Mutational analysis of a nanobody modelled against PanD regulatory factor

A phenylalanine on a β-strand is the lone aromatic residue of the site considered here on the PanD regulatory factor of Escherichia coli. Around it lie aliphatic side chains and many charged ones, notably arginines and lysines. Each reported effect rests on a computed assessment of a predicted complex, so neither structures nor outcomes are measured.

Target sequence: MKLTIIRLEKFSDQDRIDLQKIWPEYSPSSLQVDDNHRIYAARFNERLLAAVRVTLSGTEGALDSLRVREVTRRRGVGQYLLEEVLRNNPGVSCWWMADAGVEDRGVMTAFMQALGFTAQQGGWEKC

Starting nanobody sequence: QVQLVESGGGLVQPGGSLRLSCAASGRGLSDYDINWVRQPPGKGLEWVSGIDSDFGLETYADSVEGRFTIIRDNDKKMVYLQMTSLKTEDTAVYYCAKGEGGLGTSGLDYEGQGTQVTVSS

Residues are numbered sequentially along each chain, not by an antibody scheme. Each variant is made from, and compared with, the best design so far, called the template. The first template is the starting nanobody, which cannot be placed on the target with confidence.

1. The predicted effect of D33M/L57W/T59Y is negative. All three mutations put larger side chains into the binder, and one removes a charge. Neither design has a reliable position on the target, so contacts cannot explain the result, and the template stays.

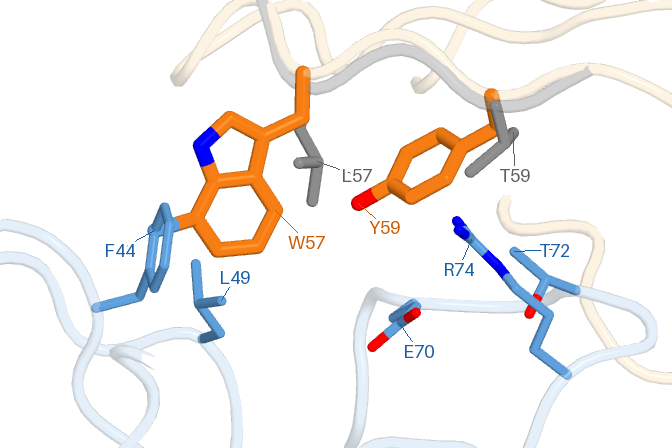
L57W and T59Y near target Phe44, Leu49 and Arg74, with the old binder laid onto the new pose, old side chains gray, new ones orange and target residues blue. Only one of the repeated predictions is pictured each time, with dashes for its possible hydrogen bonds; the text counts only contacts that most of the models share.

2. With L29F/D52S/F55Y, the modelled interface improves greatly. The binder now takes up a defined position, with Ser52 against target Phe44 and Tyr55 forming a backbone hydrogen bond to target Arg74. Binder Phe29 makes no consistent contact. A small neutral serine plausibly suits the aromatic ring better than a carboxylate, which is costly to desolvate, but no single mutation can be credited. All three enter the template.

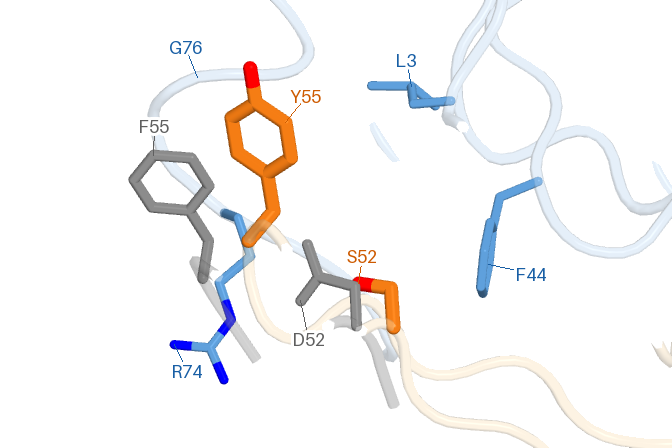
F55Y and D52S with target Leu3, Phe44, Arg74 and Gly76.

3. G56N leaves the modelled interface about as good as before. Binder Gly56 only grazes target Arg74, whereas Asn56 makes a backbone hydrogen bond to the neighbouring Arg75. Binder Leu57 and Glu58 also engage that arginine, and Ser53 bonds to target Lys2, but binder Asp62 loses its salt bridge with target Arg47. Gains and losses appear to cancel, and Gly56 is retained.

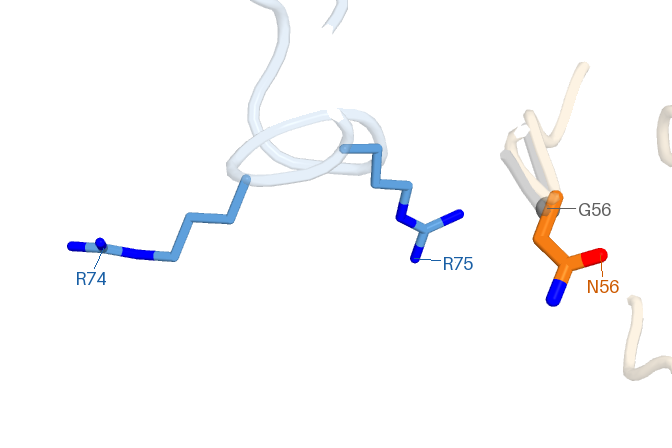
G56N beside target Arg74 and Arg75.

4. L103G is predicted to destabilize the complex severely. Binder Leu103 rests against target Gln14 and Glu46, and with glycine the nanobody can no longer be placed reliably. Loss of that contact surface, added loop flexibility or both may be responsible. The mutation is discarded.

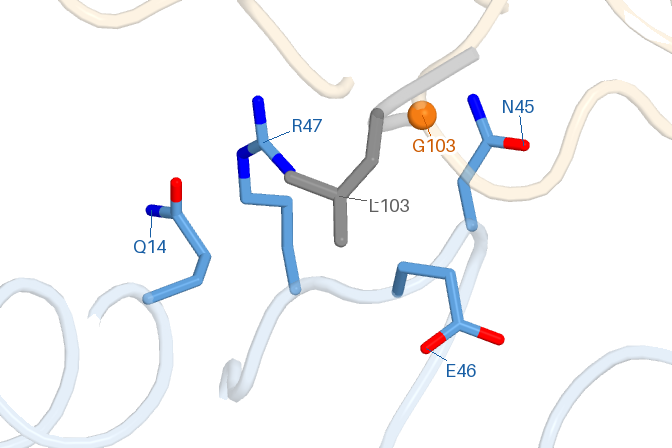
L103G with target Gln14, Asn45, Glu46 and Arg47.

5. The modelled interface deteriorates with Y55F/E100D/T105V. Binder residue 55 loses its backbone bond to target Arg74 and lies against target Leu3. Binder Asp100 brushes target Asn45 but no longer Met1, and position 105 has no steady partner in either form. Binder Tyr60, Asp62 and Gly102 all lose their links to target Arg47, which may outweigh new links to target Lys2 and Arg75. The individual effects cannot be separated here, and none of the mutations is kept.

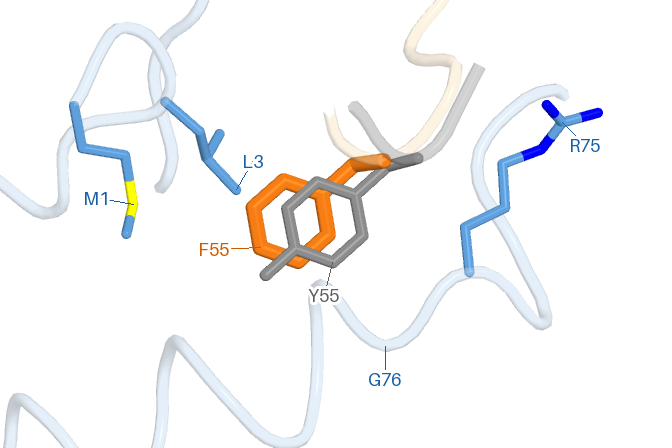
Y55F from the triple variant, with target Met1, Leu3, Arg75 and Gly76.

6. E100D alone has a strongly negative predicted effect. Binder Glu100 makes only marginal contact with target Met1 and Asn45, yet shortening it by a methylene leaves no dependable binding geometry. The contacts explain neither the size of this loss nor why variant 5, which includes the mutation, suffers less. Glu100 stays.

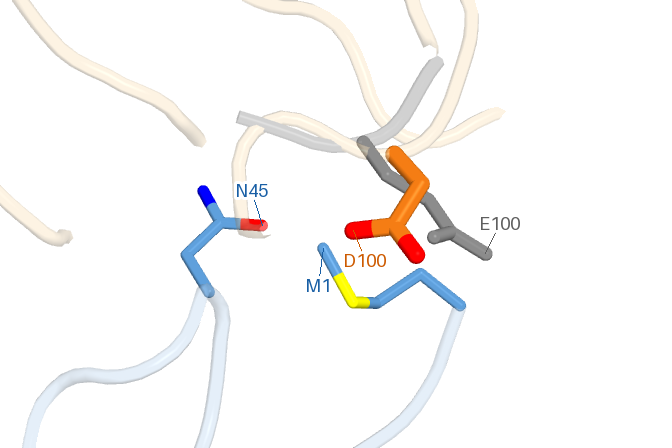
E100D near target Met1 and Asn45.

7. For Y55F alone, the predicted effect is neutral. The backbone bond to target Arg74 disappears, and the ring contacts target Met1 and Leu3. Binder Asp33 gains a salt bridge with target Lys2 and binder Leu57 meets target Arg75, while the bridge from binder Asp62 to target Arg47 is lost. The hydroxyl thus seems dispensable, although the template keeps Tyr55.

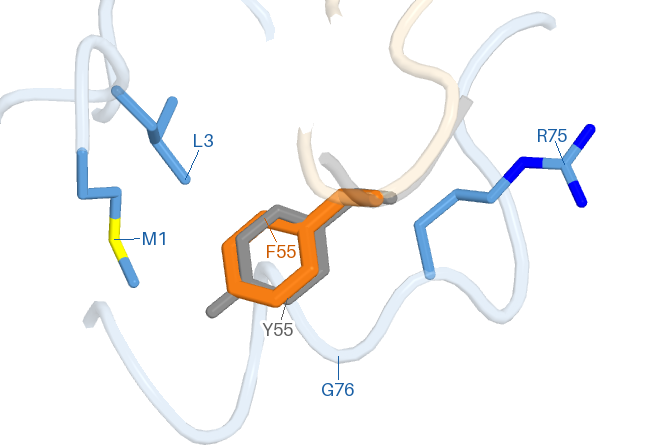
Y55F as a single mutation, with target Met1, Leu3, Arg75 and Gly76.

8. With E58D, the modelled interface deteriorates sharply. Binder Glu58 only skims target Leu49, Val71 and Thr72, but the Asp58 variant has no trustworthy placement. Since the charge is unchanged, side-chain length or local backbone preference may matter, though such faint contacts do not establish a cause. The template is unchanged.

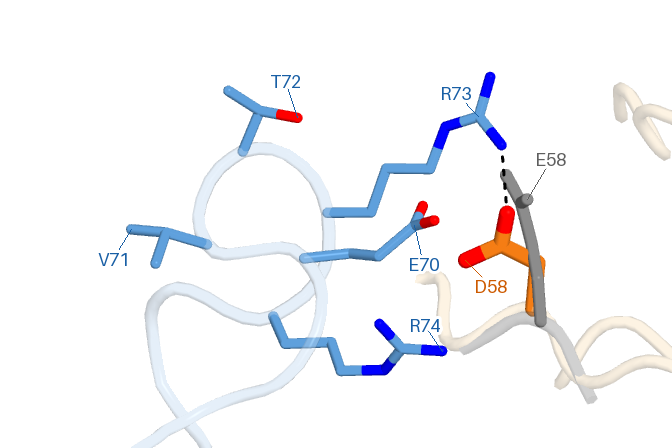
E58D alongside the target segment from Glu70 to Arg74.

9. I51W is predicted to destabilize the complex greatly. Binder Ile51 has just a glancing contact with target Phe44, and with tryptophan the nanobody's position becomes uncertain. This residue usually faces into a nanobody's core, so a bulky indole may distort the adjoining binding loop. Ile51 is retained.

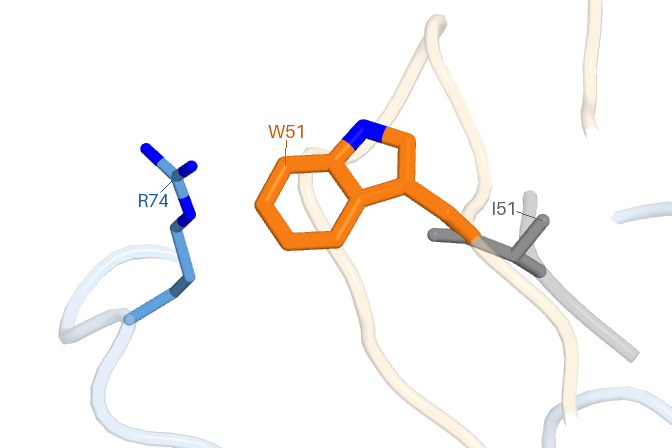
I51W with target Arg74.

10. The predicted effect of L103D is positive. Where leucine lies against target Gln14 and Glu46, binder Asp103 forms a salt bridge with target Arg47 and a backbone hydrogen bond to Glu46. Binder Trp47 gains contact with target Asn45, while binder Asp62 and Gly102 lose their links to Arg47. The new interactions apparently outweigh both these losses and the nearby negative charge of Glu46. Asp103 joins the template.

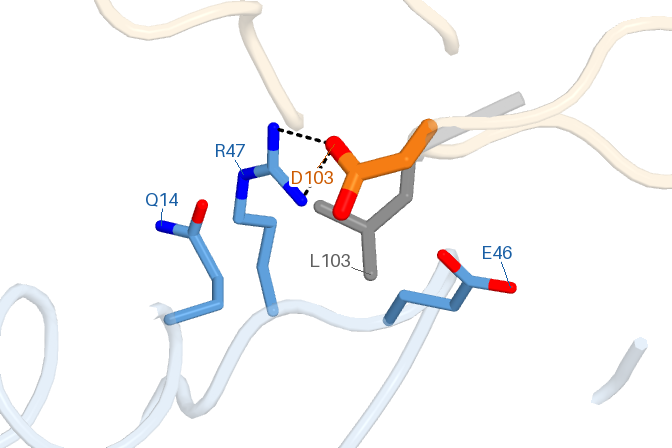
L103D with target Gln14, Glu46 and Arg47.

11. Y55M is predicted to stabilize the complex. Binder Tyr55 contacts target Leu3 and Gly76 and has a backbone bond to Arg74. Methionine gives up that bond but extends the packing to target Met1 and Val77, suggesting that a flexible nonpolar chain fits this patch better than a rigid ring. Binder Gly56 and Glu58 gain polar links to target Arg75, and binder Glu65 reaches target Lys21, although the Trp47 contact and Asp103 backbone bond just acquired by the binder lapse. Met55 is carried forward.

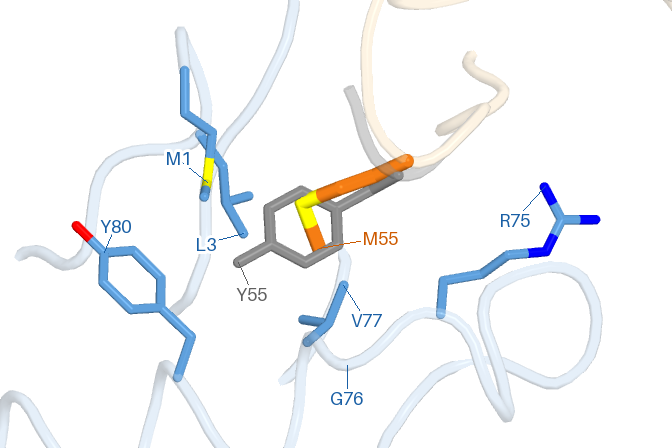
Y55M among target Met1, Leu3, Arg75, Gly76, Val77 and Tyr80.

12. M55F/D103L/G104S has a slightly negative predicted effect. Of methionine's partners, binder Phe55 keeps only target Met1. Binder Leu103 returns to target Gln14 and Glu46 without the Arg47 salt bridge, and binder Ser104, like the glycine it replaces, has no lasting contact. New interactions of binder Asp31, Ser53 and Asp54 with target Lys2 may soften the loss, which cannot be assigned to one mutation. The template stands.

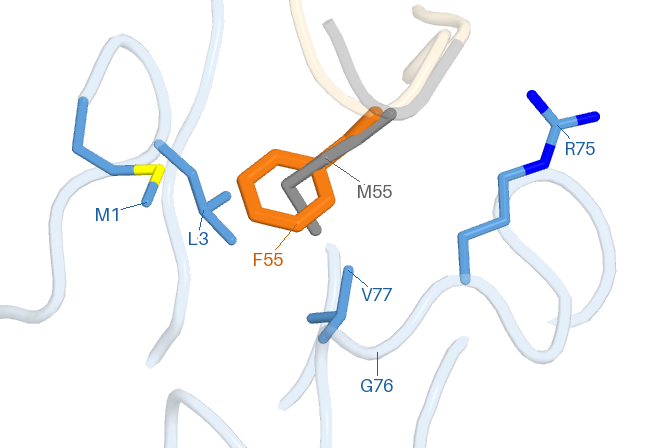
M55F with target Met1, Leu3, Arg75, Gly76 and Val77.

13. The modelled interface deteriorates with E58Y. Binder Glu58 forms a salt bridge with target Arg75, whereas tyrosine leans on target Val71 and hydrogen-bonds to its backbone. Binder Gly56 loses its bond to Arg75, binder Leu57 leaves target Leu49, and binder Glu65 approaches the like charge of target Glu70. The ring seems to make its contacts at the expense of its neighbours, and it is not kept.

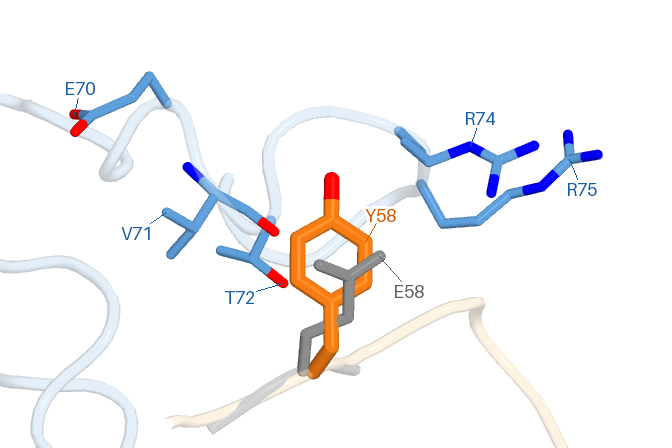
E58Y with target Glu70, Val71, Thr72, Arg74 and Arg75.

14. F29A/S52E/G102S is predicted to destabilize the complex strongly. In the template, binder Ser52 sits against target Phe44, binder Gly102 again has a backbone bond to target Arg47, and binder Phe29 has no regular partner. The variant cannot be positioned with confidence. A larger, charged residue beside Phe44 is one plausible cause, but the other mutations could alter loop shapes. All three are discarded.

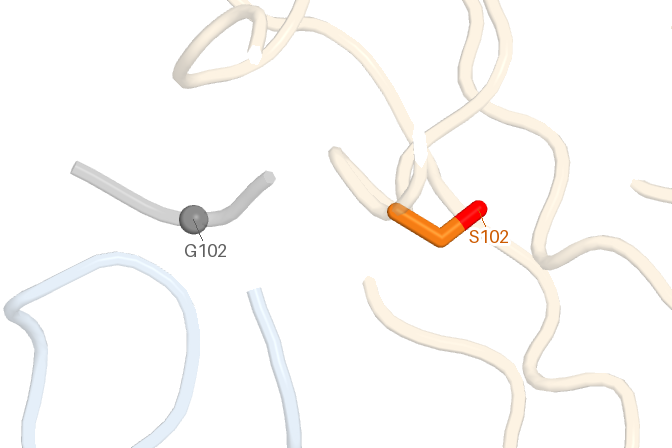
G102S with the old binder laid onto the new pose and no target residue close enough to be drawn.

15. E58L makes no appreciable difference to predicted stability. Leucine gives up the salt bridge with target Arg75 and only lightly contacts target Leu49, Val71 and Thr72. Other contacts rearrange: binder Gly56 and Tyr60 lose backbone bonds, while Tyr60 meets target Val71 and binder Ser53 bonds to target Lys2. The salt bridge therefore seems replaceable, which points to bulk as the likelier problem with tyrosine. Glu58 remains.

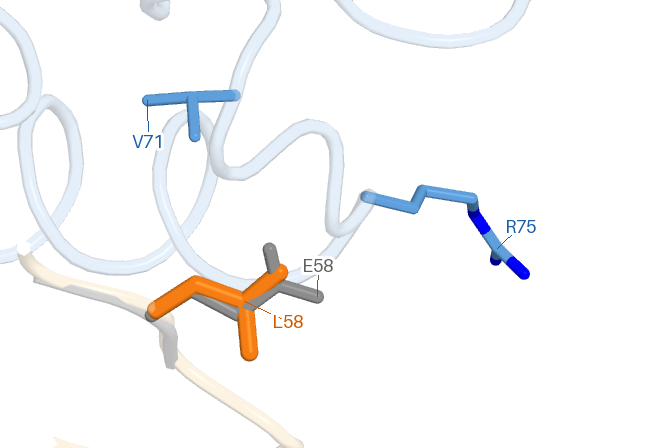
E58L with target Val71 and Arg75.

The best design overall is variant 11, which differs from the start by L29F/D52S/F55M/L103D. Its modelled interface is far better than that of the starting nanobody and is predicted with moderate confidence.

Final sequence: QVQLVESGGGLVQPGGSLRLSCAASGRGFSDYDINWVRQPPGKGLEWVSGISSDMGLETYADSVEGRFTIIRDNDKKMVYLQMTSLKTEDTAVYYCAKGEGGDGTSGLDYEGQGTQVTVSS

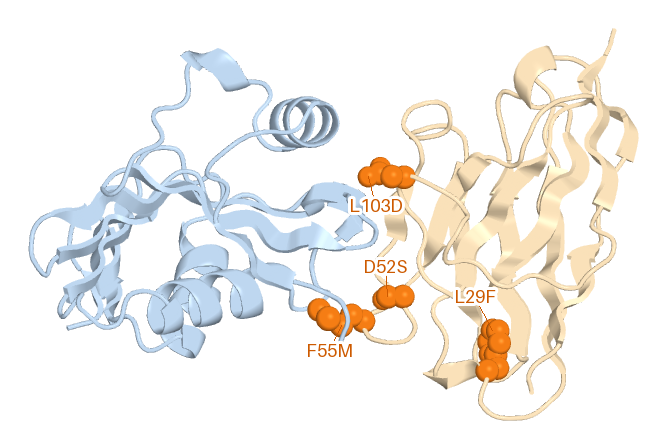
The whole final complex, with the target pale blue, the binder pale orange and side chains that differ from the start as orange spheres.

Against this target, the predictions favor nonpolar packing flanked by acidic side chains. Target Phe44 is covered by binder Asp33, Ser52, Leu57 and Thr59, with a small neutral residue apparently preferred at 52, although that position is never varied alone. At binder position 55, flexible methionine suits target Met1, Leu3, Gly76 and Val77 better than an aromatic ring. Binder position 103 does best with aspartate facing target Arg47, while leucine is tolerated. Further modelled salt bridges join binder Asp33 to target Lys2, Asp62 and Glu65 to target Lys21, and Glu58 to target Arg75, though leucine serves about equally at 58. Hydrogen bonds run from binder Asn35, Thr59 and Gly101 to target Asn45, and from binder Tyr60 and Gly102 to target Arg47.

In the binder, the predictions disfavor glycine at 103, tryptophan at 51, tyrosine at 58, and shortening either Glu58 or Glu100 to aspartate. They favor keeping Ile51 and Glu100 even though these residues make little contact with the target.